# A two-helix minibinder and its interface with a Bifidobacterium SCP protein

The starting design is a 66-residue minibinder whose two helices, joined by a short loop, lie across a bacterial SCP orthologue domain-containing protein from Bifidobacterium.

Target sequence: MASILSKDLPEGESALARWRDAATAGDDVDALPRRTWAMATRYALYLMERRAPGEGVEVRVAPWGAIKILEGPASDPHNLTPPDVIELEPDVWLRLVCGITTWDEERDAGHISAVGERDDLSDLLPLV

Starting binder: VSERDRREEEILRKLIEATARDIPLLKEVLKEDGDDDSDYLRRLLRDIKETYRNYIRRLRRLLRRR

Helix 1 runs from target P82 and V115, past target R60, to target P63 and W64. Acidic residues around the binder's turn meet target R34, R35 and R42. Helix 2 returns past the target's N-terminus to the loop carrying target T81, P82 and P83.

Every structure and outcome here is a computed prediction, and no binding has been measured. Each candidate makes one or more swaps in the incumbent, the best design so far, and is compared with it. Target residues are labelled as such; all others belong to the binder.

## The target's N-terminus and proline-rich loop

Q: In helix 2, R43 rests against target M1. What does R43S do?

A: Predicted affinity is essentially unchanged, and the starting design remains the incumbent. Serine still touches target M1, so arginine's length and charge appear dispensable.

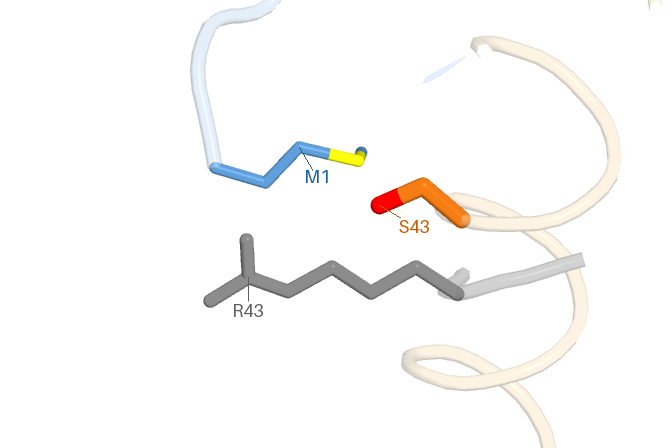
R43S beside target M1, with the old side chain gray, the new one orange and target residues blue. Each close-up shows one of several predicted models, with close polar atoms joined by dashes; only those that persist from model to model count as bonds in the text.

Q: In helix 1, L12 has no steady contact with the target. What follows from L12Y?

A: Predicted binding is much stronger, and this candidate becomes the incumbent. Y12 lies against target P82 and P83, and L15 now reaches target P83 too. Aromatic rings stack well on proline, which probably lets tyrosine use a surface that leucine misses.

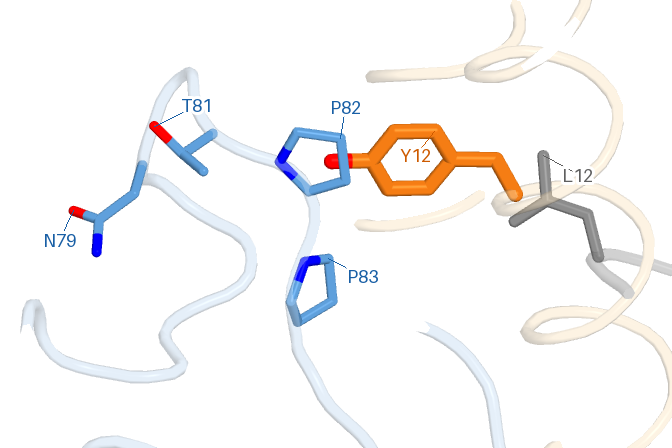
L12Y beside target N79, T81, P82 and P83.

## Along the faces of both helices

Q: I11 touches target P82 and V115, T19 hydrogen-bonds to target R60, L44 meets target M1 and G65, and Y55 meets target P77 and P83. How do I11W, T19Y, L44M and Y55W fare together?

A: Predicted affinity is lower, so the incumbent stays. W11 spreads over more of the target and Y19 hydrogen-bonds to target E58, but E8 loses target P82 and Y12 loses target P83. The larger rings may displace useful neighbours, though no single swap can be blamed.

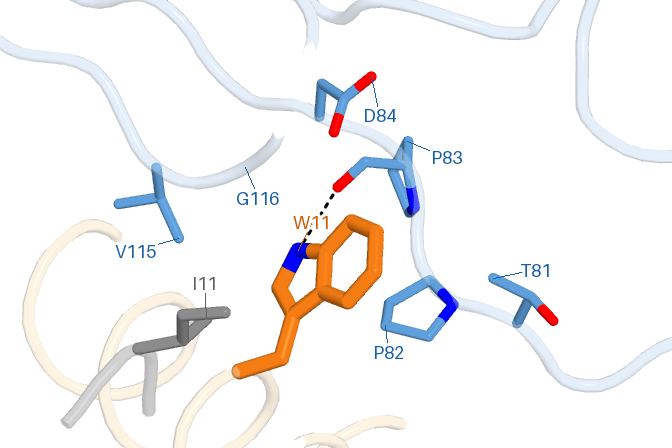
I11W among target T81, P82, P83, D84, V115 and G116.

Q: L15 sits against target P83, V85 and V115, T19 bonds to target R60, L26 touches target P63, and G34 has no steady partner. What about L15F, T19Y, L26I and G34D?

A: Predicted binding is far weaker, and the swaps are dropped. F15 and Y12 both lose target P83, while Y19 touches target R60 without the hydrogen bond. I26 keeps its contact and D34 gains none. Extra bulk at positions 15 and 19 may unseat helix 1.

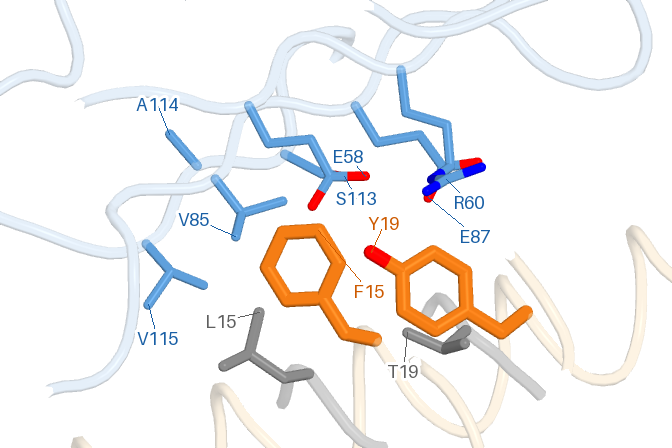
L15F and T19Y near target E58, R60, V85, E87 and V115.

Q: R43 still leans on target M1. How does R43Q compare?

A: This candidate has lower predicted affinity and is set aside. Glutamine loses touch with target M1, whereas arginine and serine both keep it, so that contact may matter more than the charge.

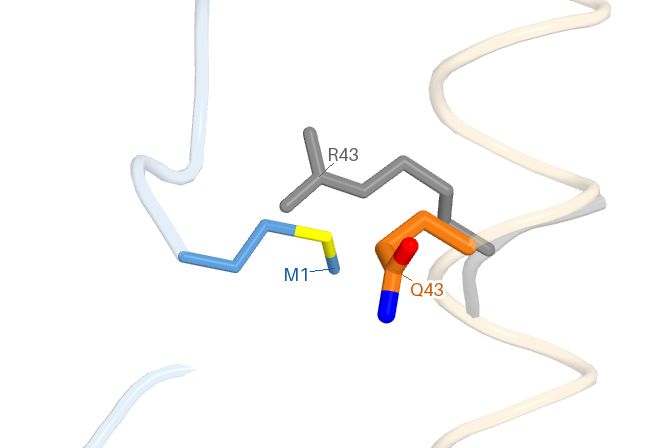
R43Q beside target M1.

Q: Y12 covers target P82 and P83, L25 grazes target P63, V29 meets target P63 and W64, and D37 forms salt bridges with target R35 and R42. What happens with Y12I, L25I, V29Y and D37I?

A: Predicted binding is much weaker, and the incumbent holds. The binder cannot be placed reliably, so its new contacts are unknown. Removing both the ring at 12 and the charge at 37 is a plausible cause.

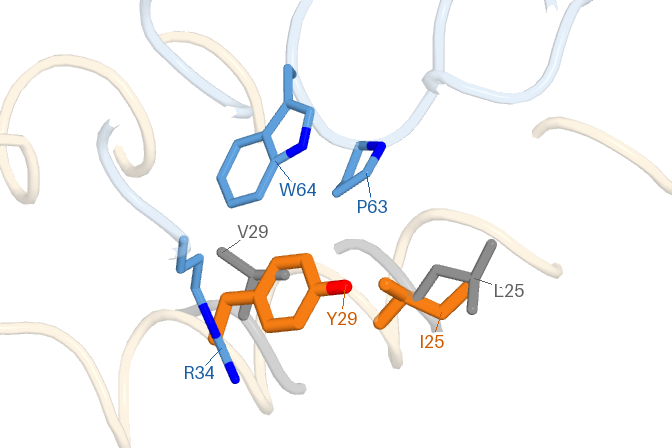
V29Y and L25I near target R34, P63 and W64.

## Around target R60, L80 and P83

Q: Y55 lies against target P77 and P83. What is the effect of Y55H?

A: Predicted affinity is far lower, so tyrosine stays. Histidine only brushes target P83. Its smaller, more polar ring probably covers these prolines poorly.

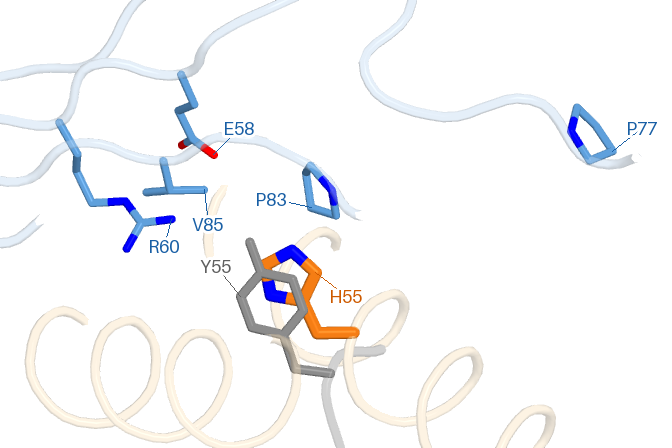
Y55H among target E58, R60, P77, P83 and V85.

Q: L15 nestles against target P83, V85 and V115, while R58 touches target L80 and hydrogen-bonds to its backbone. Where do L15A and R58K lead?

A: To much weaker predicted binding, and neither is kept. A15 makes no steady contact, and K58 scarcely reaches target N79. Lost hydrophobic packing and the lost hydrogen bond could both contribute.

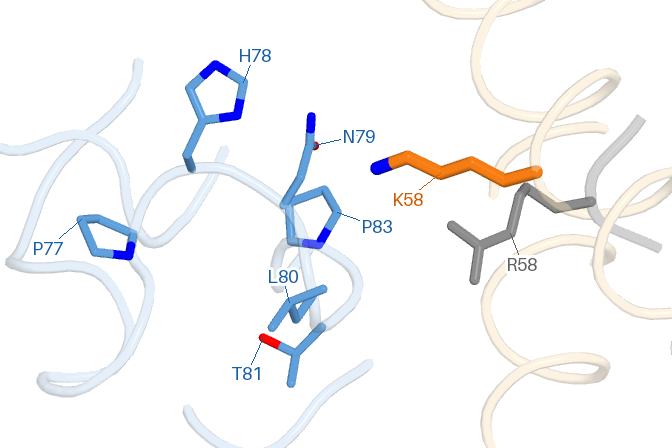
R58K beside target P77, H78, N79, L80, T81 and P83.

Q: K14 only skims target V115, as I48 does target R60. What comes of K14A and I48K?

A: Predicted affinity is higher, and both swaps join L12Y in a new incumbent. A14 lightly touches target V85 and V115, while K48 sits near target R60, a like-charge pairing that does not explain the gain. Elsewhere, Y12 hydrogen-bonds to the backbone of target L80 and E8 to target T81, although T19 loses its bond to target R60 and some packing shifts. The benefit may come from this reseating, and cannot be assigned to either swap.

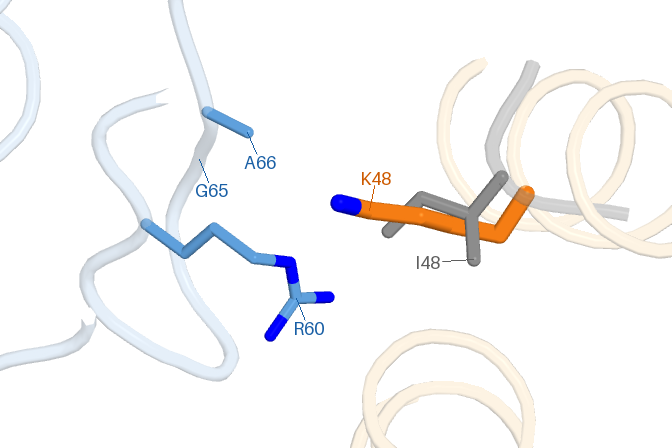
I48K near target R60, G65 and A66, with the old binder laid onto the new pose.

## The start of helix 2 and contacts across the site

Q: L25 touches target P63. Y40 rests on target M1, L5 and R42 and hydrogen-bonds to the backbone of target A2 and S3. What do L25I and Y40E bring?

A: Predicted binding is weaker, leaving the incumbent in place. I25 keeps its contact. E40 forms a salt bridge with target R42 but lies near the negative target D8, and the new pairing probably fails to repay tyrosine's lost packing and hydrogen bonds.

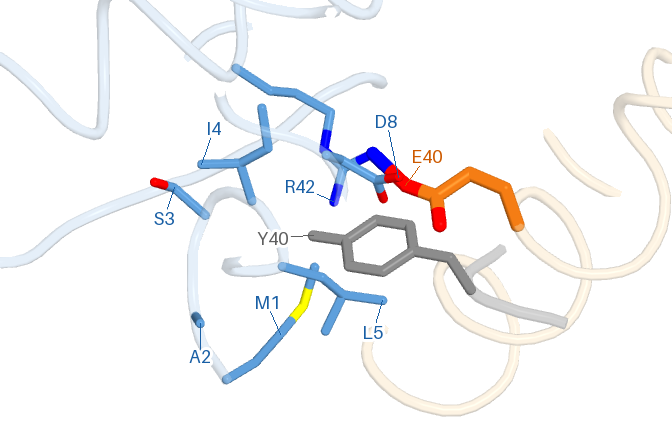
Y40E among target M1, A2, S3, L5, D8 and R42.

Q: L26 contacts target P63, and Y40 lies against the target's N-terminus. How does a candidate with L26Q and Y40T do?

A: Its predicted affinity is far lower, and it is discarded. No dependable binding arrangement emerges. Both swaps remove nonpolar surface, which may leave too little to seat this end of the binder.

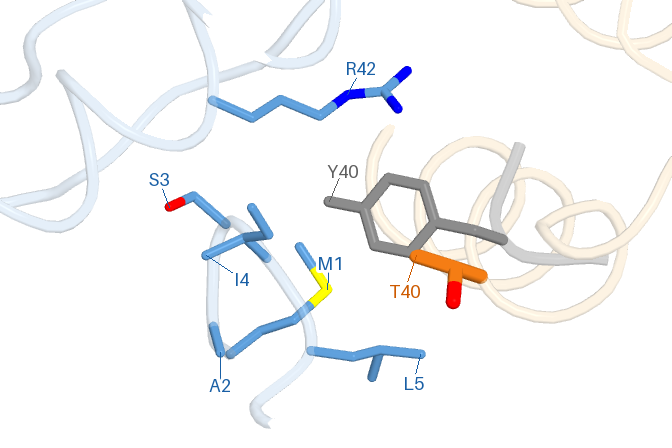
Y40T near target M1, A2, S3, I4, L5 and R42.

Q: Y12 and R58 touch target L80 and hydrogen-bond to that loop's backbone, while D22 and D35 pair with target R60 and R35, respectively. What results from Y12L, D22Q, D35N and R58Y?

A: Predicted binding is much weaker, and nothing carries forward. L12, N35 and Y58 all lack steady contacts, and Q22 trades its salt bridge for contact with target A62. Undoing L12Y probably contributes, given its earlier effect alone.

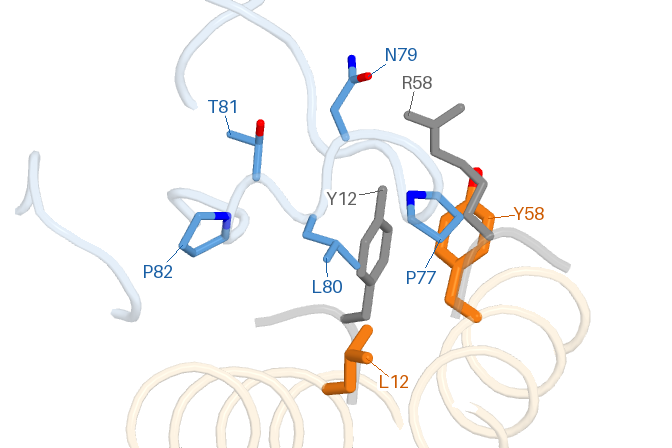
R58Y and Y12L beside target P77, N79, L80, T81 and P82.

Q: Y40 spans the target's N-terminus and target R42. What does Y40K do by itself?

A: Predicted affinity is far lower, so Y40 remains. The binder's placement becomes uncertain. Lysine lacks the ring and may also be repelled by target R42, which glutamate can at least pair with.

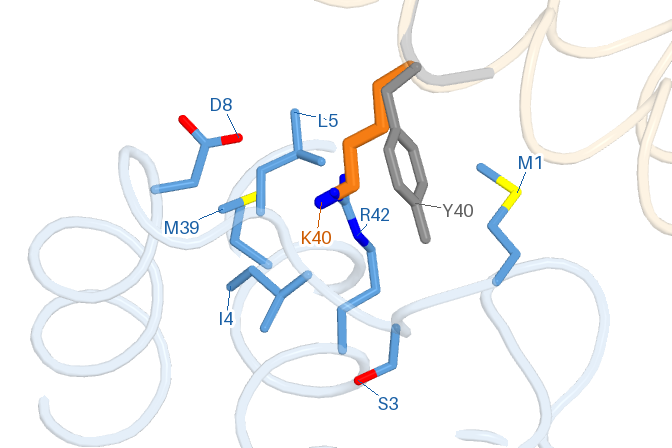
Y40K near target M1, S3, L5, D8, M39 and R42, with the variant laid onto the earlier design's pose.

## The binder's turn and its open end

Q: V29 touches target W64, and R58 lies on target L80 while bonding to the backbone of target N79. How do V29A and R58N change things?

A: The pair gives weaker predicted binding and is dropped. A29 merely grazes target R34, and N58 keeps target L80 but loses the hydrogen bond. Both replacements seem too short to do the original jobs fully.

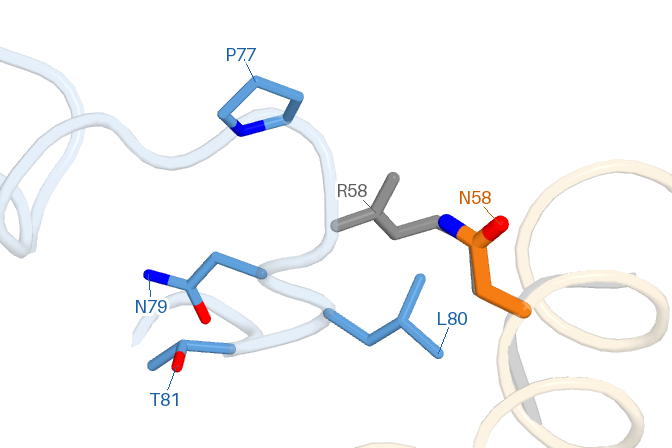
R58N beside target P77, N79, L80 and T81.

Q: D36 makes only glancing contact with target R35. What about D36G?

A: Predicted affinity stays about level, and the incumbent keeps D36. Glycine has no steady contact, suggesting that this side chain adds little.

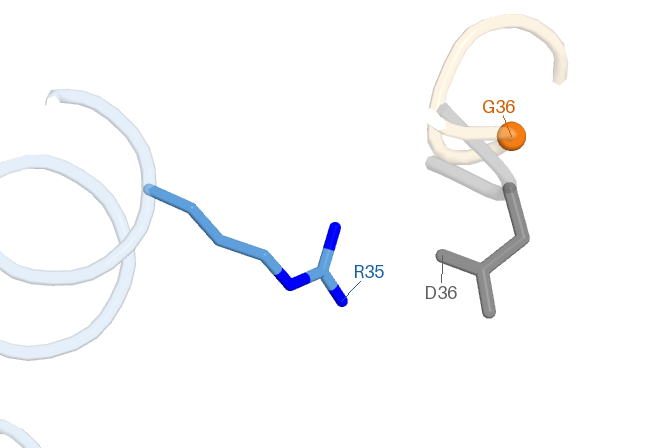
D36G near target R35.

Q: E8 bonds to target T81, Y12 engages target L80 and P82, L44 touches target M1, and R61 bonds to the backbone of target P77. What follows from E8I, Y12M, L44M and R61Q?

A: Predicted binding is far weaker, and the incumbent stands. I8 and M12 touch target P82, M44 adds target W64, and Q61 touches target L80. However, the hydrogen bonds from positions 8, 12 and 61 vanish, and both M12 and L62 miss target L80. A looser hold on this loop is a likely cause.

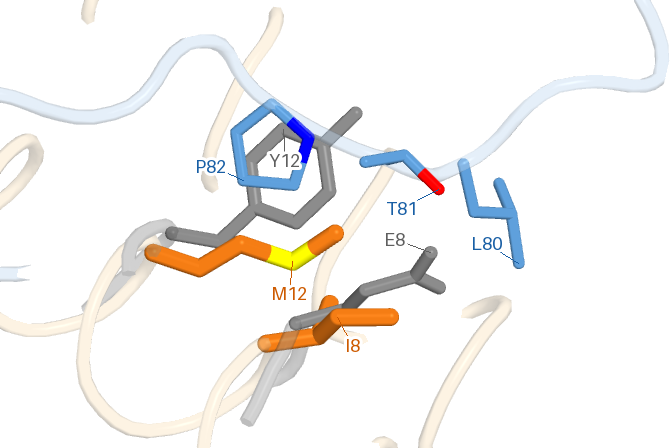
Y12M and E8I beside target L80, T81 and P82.

Q: I11 meets target P82 and V115, K31 and G34 lack steady contacts, and R61 touches target L80 while bonding to target P77. What happens with I11E, K31A, G34P and R61E?

A: Predicted affinity is higher, making this candidate the incumbent. E11 and E61 preserve the old packing, L15 regains target V115, and T19 recovers its hydrogen bond to target R60. A31 and P34 have no steady target contact. Proline might stiffen the turn, and added negative charge might suit this arginine-rich site, but no swap is tested alone.

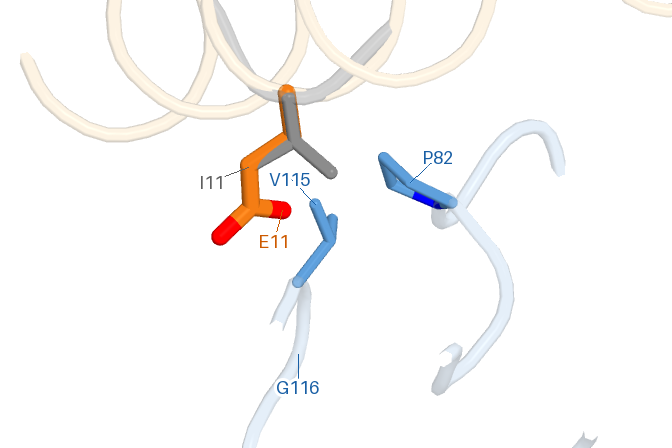
I11E near target P82, V115 and G116, with the old binder laid onto the new pose.

## The whole interface

This incumbent is the best design overall, with much stronger predicted binding than the start. It carries I11E, L12Y, K14A, K31A, G34P, I48K and R61E.

Final binder: VSERDRREEEEYRALIEATARDIPLLKEVLAEDPDDDSDYLRRLLRDKKETYRNYIRRLRELLRRR

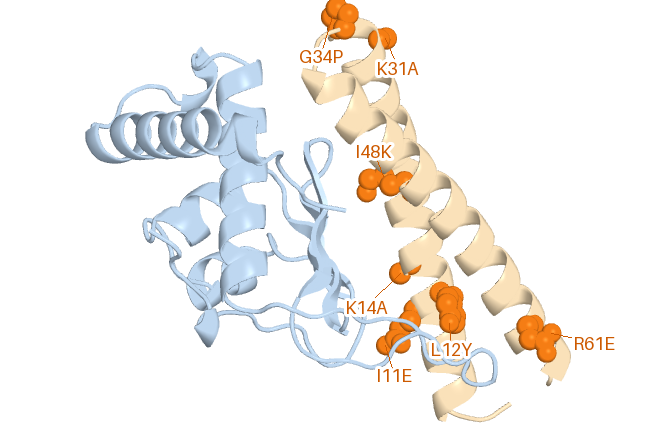
The final complex, with the target pale blue, the binder pale orange and side chains that differ from the start as orange spheres.

The predictions favor tyrosine at positions 12, 40 and 55, each supported by a single swap. Y12 and Y55 cover the loop from target L80 to P83, while Y40 holds the other end of the site, between the target's N-terminus and target R42. Tyrosine offers these surfaces both a flat ring and a hydrogen-bonding tip.

More tentatively, since the evidence comes from combined swaps, they favor leucine at 15 against target P83, V85 and V115, threonine at 19 bonding to target R60, and valine at 29 against target P63 and W64. They also favor arginine at 58 reaching the target loop's backbone, and aspartate at 37 facing target R35 and R42. Position 36 tolerates glycine, and 43 accepts serine, though glutamine lowers predicted affinity.

The predictions argue against replacing the key tyrosines with smaller or charged residues, enlarging several already packed positions at once, or giving up hydrogen bonds and packing together along the target's proline-rich loop.